# Substitutions in a nanobody modelled against a Nocardioides DUF6578 protein

A tyrosine on a short helix is the landmark of this site on the target, a DUF6578 domain-containing protein from Nocardioides. All structures and effects on binding described here came from computational prediction, and none was measured.

Target sequence: MDALVWVDAYEVQCCGEPFTVGLNVTWPMSGQLNIAAFMELTGADTAASVSMAVDRHARRAEDTVDHTGTVTRIERYRCRHAQGHVVPGTVEVRPIFEADGWEPEEDGVDFVGYLVTLTDIQRAVEG

Starting nanobody sequence: QVQLQESGGGLVQPGGSLRLSCAASGLTSSIYSTSWYRQAPGKERELVATTFSLSPRTQYADSVKGRFTISRDNAKNTVSLQMNSLKPEDTAVYYCNLTEYFTPRRYKYWGQGTQVTVSS

Computed backbone of the complex, before any changes:
């Protein structure tokens, strides 16, 4: 069973580790998604398929649950922003094999993060 | 609402130094990055340097590498740009740009700018 998971650049840069296609990961995830913002970034069809986002900075522990899964696809997202919104027509998406959370800044172009496909996704069992 | 206050600009001779500061207030979320941009008369605004809130990584325009240093004081929400070995080509209005993080959105805020003039 595949799931699309958003991994913001911020979440890797602060305290995440680099990851690659084929890696088994355990990530804290939230299902509380800003759907309107994802529609602007990914388009409506993709936004409807995003199930969770990695969140290592949730204010309440109950707002995230660890999930395990195997990375099968990584898409890097870059775009321009104006007044908090994606500037239409500026989204660049690139499939990549490895993600380390870092891209050079370019004038006005923001590296936002990754849309990651995980297979065999499961909630981690609490001990 | 987020407000940015730049300071430290002025007139300096070639080879001199200046230190710019950008103090942020009114933040509603986490800072993703803070950048310095500059705009000289008749030219487009260009990125000079960027620092990231949760990483020691920095980025510089090629034209300032080795001469400028960006640094951050997390306790004061202040970012500084140390500018050494200044050249007339560095003459510009320097702007602070702060990006707030609210996944997947980015909110960008600009200061009013501070003039740097390098002239004999």
């Amino acid at each position: 069973m595949d799931a699309l998971v958003w991994v913001d650049a911020y979440e890797v840069q602060c305290c995440g580790e680099p990851f690659t296609v084929g890696l088994n990961v355990t990530w804290p995830m939230s299902g509380q998604l800003n759907i309107a913002a994802f529609m602007e970034l990914t388009g409506a069809d993709t936004a409807a398929s995003v199930s969770m986002a990695v969140d290592r900075h949730a204010r309440r522990a109950e707002d995230t649950v660890d999930h395990t899964g195997t990375v099968t696809r990584i898409e890097r997202y870059r775009c321009r922003h104006a007044q908090g919104h994606v500037v239409p027509g500026t989204v660049e998406v690139r499939p990549i094999f490895e993600a380390d959370g870092w891209e050079p800044e370019e004038d006005g172009v923001d590296f936002v993060g990754y849309l990651v496909t995980l297979t065999d996704i499961q909630r981690a069992v609490e001990g | 609402q987020v407000q940015l206050q730049e300071s430290g600009g002025g007139l300096v001779q070639p080879g001199g130094s200046l230190r710019l500061s950008c103090a942020a207030s009114g933040l509603t979320s986490s800072i993703y990055s803070t950048s310095w941009y500059r705009q000289a008369p008749g030219k487009e605004r260009e990125l000079v340097a960027t620092t990231f809130s949760l990483s020691p990584r920095t980025q510089y325009a090629d034209s300032v590498k080795g001469r400028f240093t960006i640094s951050r004081d997390n306790a004061k929400n202040t970012v500084s740009l140390q500018m050494n070995s200044l050249k007339p080509e560095d003459t510009a209005v320097y702007y602070c740009n702060l990006t707030e993080y609210f996944t997947p959105r980015r909110y960008k805020y600009w200061g009013q700018g501070t003039q740097v003039t390098v002239s004999s």

Residues were numbered sequentially along each chain, without an antibody numbering scheme. In the starting model, all three binding loops of the nanobody (CDR1, CDR2 and CDR3) touched that tyrosine, target Tyr10. Each mutant was built from, and compared with, the best design so far, termed the parent.

## Contacts around target Tyr10 and Ala37

L54D/R105L came out ahead in the prediction and became the parent. In CDR2, Asp54 kept the leucine's packing against target Tyr10 and Cys14 and added a hydrogen bond to Tyr10, whose ring and hydroxyl allow both kinds of contact. In CDR3, Leu105 gave up the arginine's salt bridge to target Glu40 but stayed on Ala37 and reached His81. Either substitution could have supplied the gain.

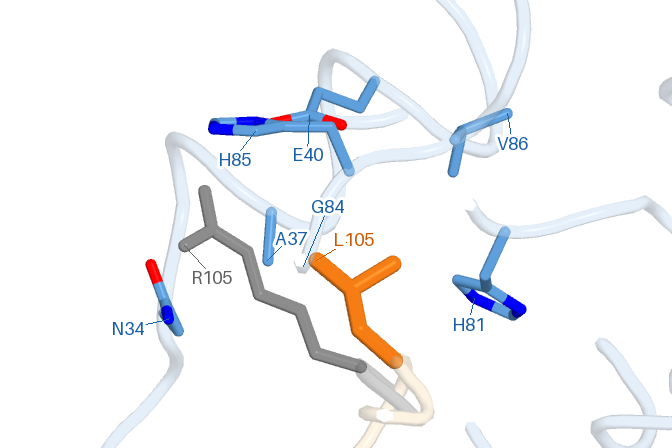
R105L beside target Ala37, Glu40 and His81, with the old side chain in gray, the new one in orange and target residues in blue. Each close-up shows one of several predicted models, with close polar atoms joined by dashes; some don't hold up in repeat predictions, and the text doesn't count them.

T34I/D54R left predicted affinity essentially unchanged, and the parent was kept. CDR1 position 34 made no lasting target contact as either residue. Arg54 lost the hydrogen bond to target Tyr10 but still lay against Tyr10 and Cys14, suggesting that a negative charge was not required there.

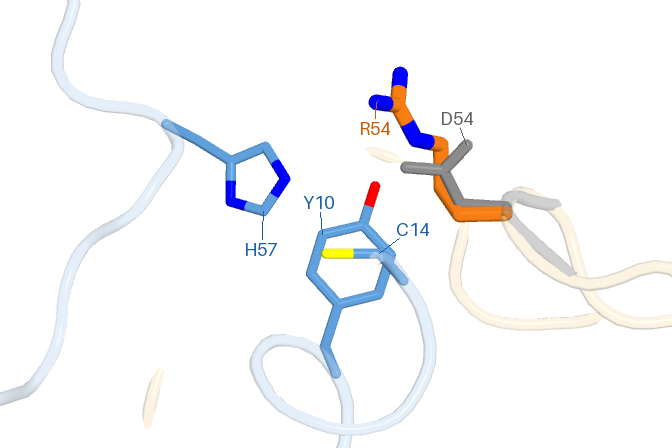
D54R with target Tyr10, Cys14 and His57.

## The tip of CDR3

For P104L/R106K, predicted affinity was far lower, and the mutant was dropped. In the parent, Pro104 sat in a hydrophobic patch formed by target Trp6, Ala37, Phe38 and Leu41. Arg106 paired with target Asp8 and hydrogen-bonded to the Val112 backbone. The mutant could not be placed reliably on the target, so its contacts were unknown.

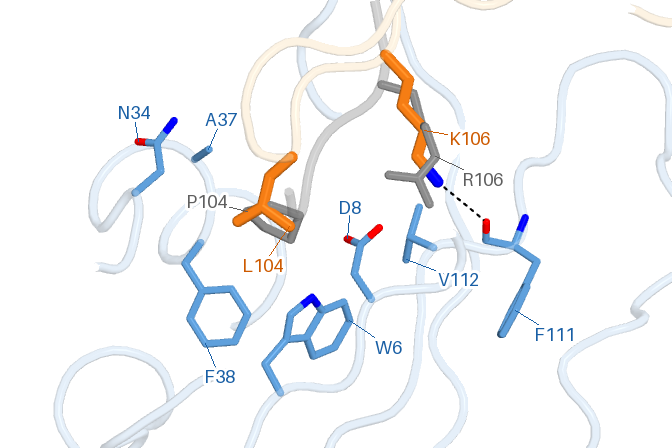
P104L/R106K with target Trp6, Asp8, Phe38 and Val112.

T103L/P104L also fell far behind in the prediction and gave no trustworthy binding geometry. It removed the Thr103 hydroxyl, which had hydrogen-bonded to target Trp6 and Asp8. Since this mutant and the previous one shared P104L, the proline's compact ring or its restraint of the loop probably mattered, although neither isolated it.

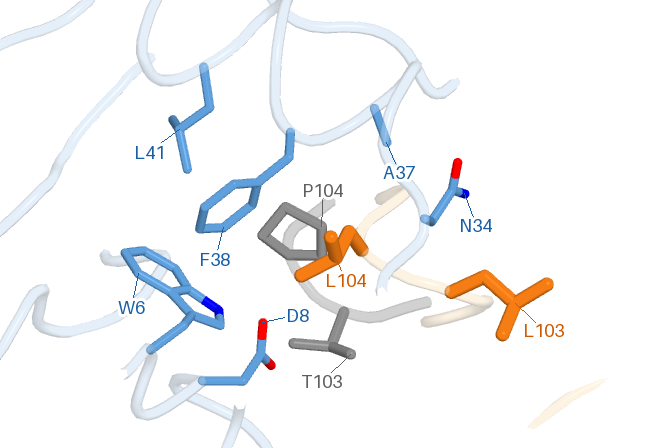
T103L/P104L with target Trp6, Asp8, Ala37, Phe38 and Leu41.

## CDR1 and CDR2 along the Tyr10 helix

I31L/P56D was expected to enhance affinity greatly and was carried forward. In CDR1, Leu31 rested on target Tyr10 and His57, whereas the isoleucine had made no persistent contact. CDR2 position 56 lacked stable target contacts both before and after. The nanobody also shifted: its Phe52 gained target Tyr10 and Gln13, its Tyr32 lost contacts with both, and its framework Tyr37 hydrogen-bonded to target Glu105. Leucine's different branching may have suited the two target rings, but an indirect effect of Asp56 on the loop remained possible.

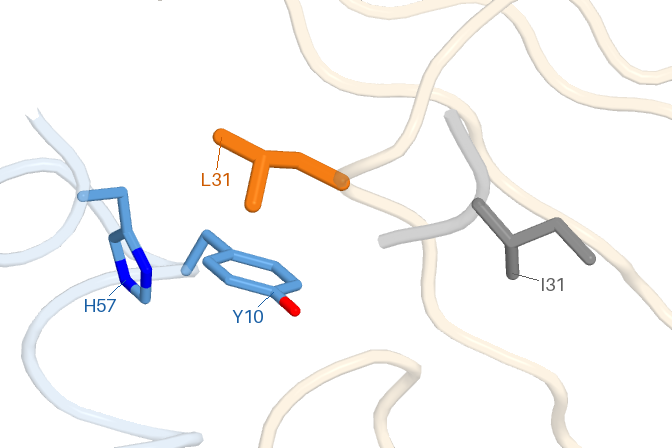
I31L with target Tyr10 and His57, the earlier nanobody superimposed on the new pose.

D54I/L105F came out behind in the prediction and was not retained. Ile54 added packing on target Cys14 and Cys15 but could not make the aspartate's hydrogen bonds to Tyr10 and His57. Phe105 extended from target Ala37 to Glu40 and His85, while the neighbouring Pro104 lost target Trp6. The extra nonpolar contact apparently did not repay these losses.

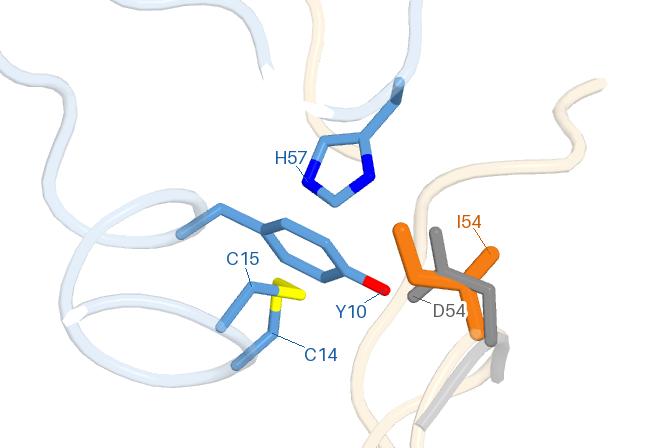
D54I with target Tyr10, Cys14, Cys15 and His57.

Predicted affinity was much lower for S33T/S55L, which was set aside. In CDR1, Thr33 packed against target Tyr10, which the serine had only grazed. In CDR2, Leu55 still touched target Cys14 but lacked the hydroxyl that had bonded to its backbone, and the nanobody's Arg57 lost contact with target Cys15. A small polar residue may fit this end of the helix better.

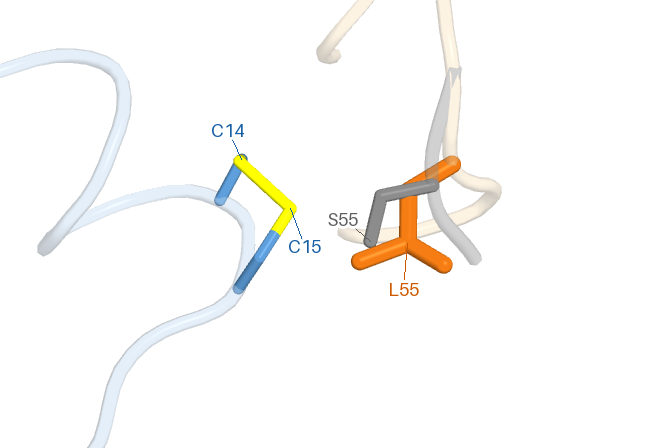
S55L with target Cys14 and Cys15.

D54Q/T103V was expected to enhance affinity and replaced the parent. Gln54 packed on target Tyr10 and His57 and made a backbone-mediated hydrogen bond with Tyr10, in place of the aspartate's bonds to both. The nanobody's Ser53 gained a similar bond. By this stage Thr103 only packed against target Asp8, a contact that the similarly shaped valine preserved without sacrificing a hydrogen bond. The two contributions were not separated.

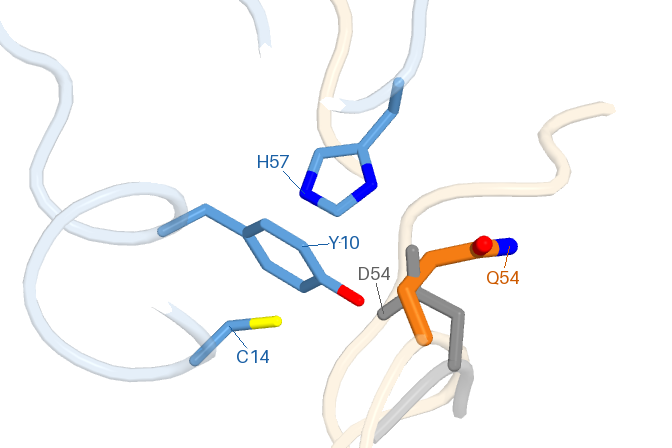
D54Q with target Tyr10, Cys14 and His57.

## CDR2 and its neighbouring loops

With R57K/L105W, predicted affinity was lower, so the parent stood. The nanobody's Arg57 had hydrogen-bonded to the backbone of target Gln13, Cys14 and Gly16 and formed a salt bridge with Glu17. Lysine kept the charge but lost the bridge, the Cys14 bond and packing on Cys15. Trp105 reached target Glu40, Gly84 and His85, yet, as with phenylalanine, broader contact brought no net benefit.

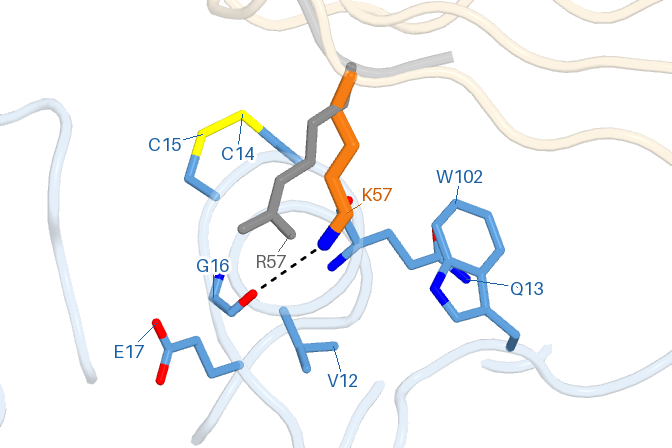
R57K with target Gln13, Cys14, Cys15, Gly16 and Glu17.

L31I/S53R came out far behind in the prediction and was discarded. Restoring isoleucine removed the packing of Leu31 on target Tyr10 and His57. In CDR2, Arg53 found no stable partner, whereas the serine had hydrogen-bonded to Tyr10. The pose shifted, and the nanobody's Gln54 lost its Tyr10 bond and His57 contact. These residues seemed to hold the tyrosine cooperatively.

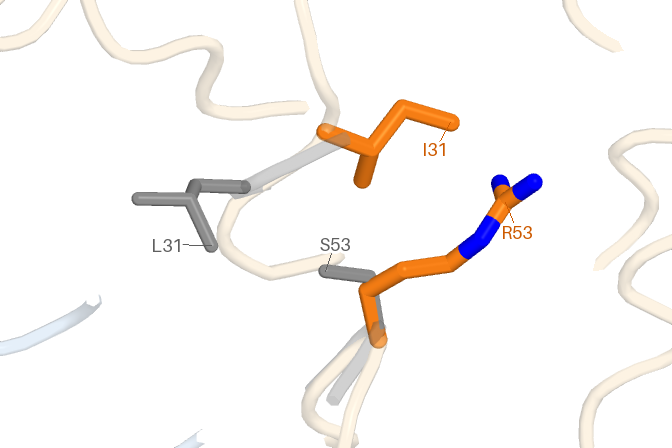
L31I/S53R, with the earlier nanobody superimposed on the new pose and no target residue near enough to be drawn.

F52W/P104D was expected to reduce affinity sharply and was not kept. In CDR2, Trp52 retained target Tyr10, Gln13 and Cys14 but lost Trp102. Asp104 touched only Ala37 of the target's hydrophobic patch. A carboxylate is costly to bury among nonpolar groups, which plausibly explained the withdrawal.

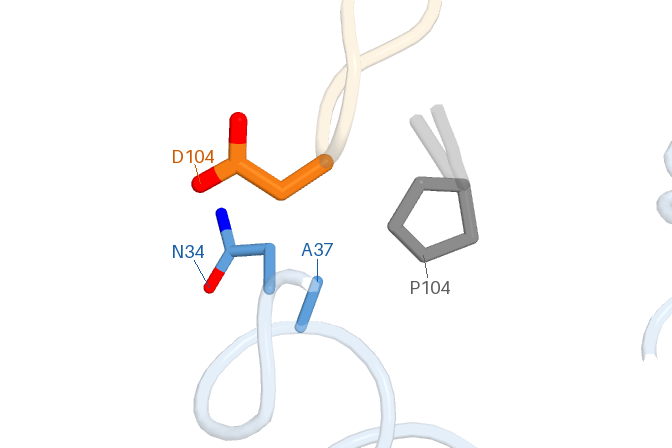
P104D with target Asn34 and Ala37, the earlier nanobody superimposed on the new pose.

S33L/R57K came out behind in the prediction, leaving the parent in place. Leu33, like serine, only brushed target Tyr10. Lys57 again lost the salt bridge to target Glu17 and packing on Cys15, this time along with the Gly16 bond. The repetition suggested that arginine's broad guanidinium group bridged this turn better than a single amino group.

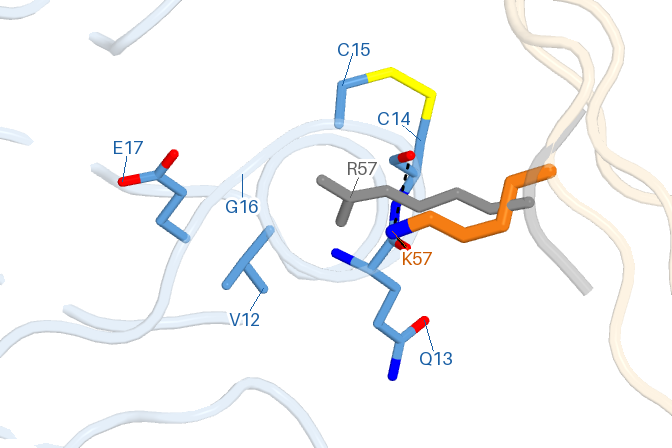
R57K with target Gln13, Cys14, Cys15, Gly16 and Glu17.

## CDR3 and the region around target Asp8

Predicted affinity was lower for S53P/R106I, which was not adopted. Pro53 packed on target Tyr10 and His57 but lost the serine's bonds to Tyr10, and the nanobody's Phe52 and Gln54 lost contact with that ring. Ile106 lay against target His81 and Asp110, without the arginine's salt bridge to Asp8 or its bonds to the Phe111 and Val112 backbone. Both substitutions traded polar anchoring largely for packing.

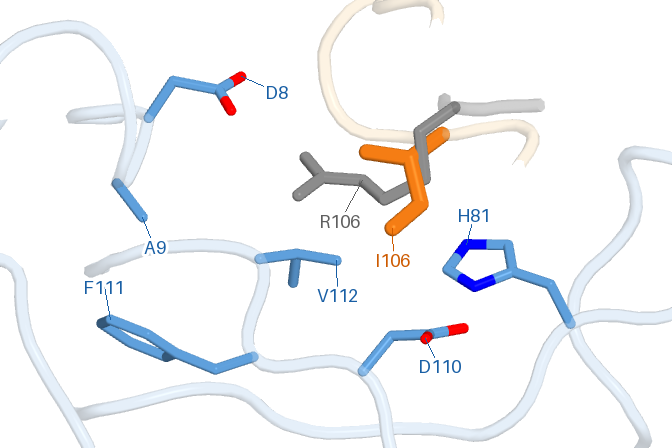
R106I with target Asp8, His81, Asp110, Phe111 and Val112.

S33F/Y101W was expected to reduce affinity substantially, and the parent was retained. Phe33 packed on target Tyr10, while Trp101 in CDR3 spread from Tyr10 to Asp8 and Ala9. The nanobody's Pro104 lost target Trp6. Crowding by the larger rings was possible, but the contacts did not clearly account for so large a drop.

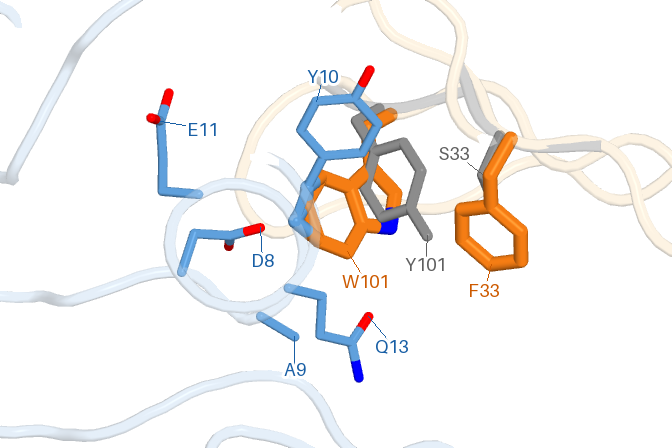
S33F/Y101W with target Asp8, Ala9 and Tyr10.

F52Y/R106P came out behind in the prediction and was dropped. Tyr52, like tryptophan earlier, lost target Trp102. Pro106 kept packing on target His81 and Val112 but forfeited the Asp8 salt bridge and the arginine's bonds to the target backbone. New CDR3 contacts with target Phe38 and Val86 apparently did not compensate.

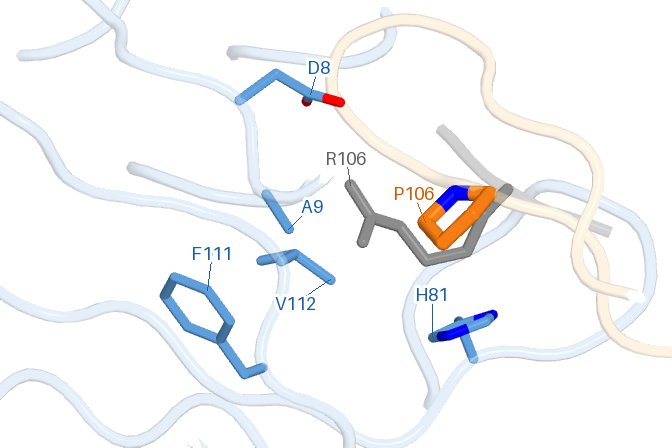
R106P with target Asp8, His81, Phe111 and Val112.

## The resulting interface

The best design carried I31L/L54Q/P56D/T103V/R105L relative to the start. Its predicted affinity was much higher, and its interface was modelled with confidence.

Final nanobody sequence: QVQLQESGGGLVQPGGSLRLSCAASGLTSSLYSTSWYRQAPGKERELVATTFSQSDRTQYADSVKGRFTISRDNAKNTVSLQMNSLKPEDTAVYYCNLTEYFVPLRYKYWGQGTQVTVSS

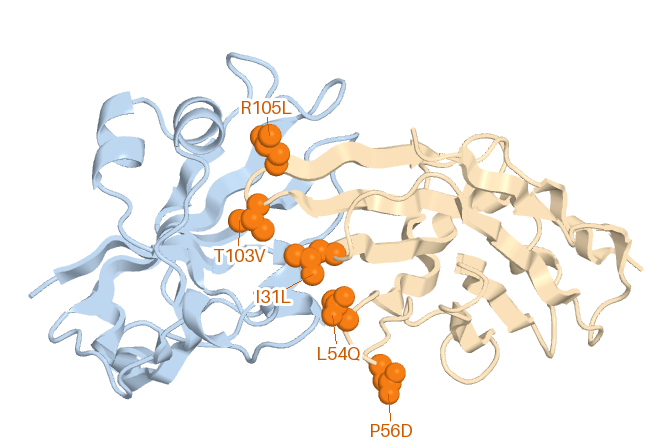
The final complex, with the target in pale blue, the nanobody in pale orange and side chains differing from the start as orange spheres.

Because substitutions were made in pairs, the preferences of individual positions remained inferences. Around target Tyr10, the predictions favored a nanobody with Leu31, Phe52, Ser53 and a polar residue at 54, with glutamine in the best design. They favored Ser55 and Arg57 for the exposed backbone from target Gln13 to Gly16, with the arginine also pairing with Glu17. In CDR3, they favored Pro104 in the hydrophobic patch, flanked by medium-sized aliphatic residues, and Arg106 linking target Asp8 to the Phe111 and Val112 backbone.

The models argued against replacing Pro104 or either arginine, even with lysine for the latter, and against enlarging nanobody positions 33, 52, 53, 55 and 101 or placing an aromatic ring at 105. Added bulk was generally not favored when it came at the cost of these anchoring contacts.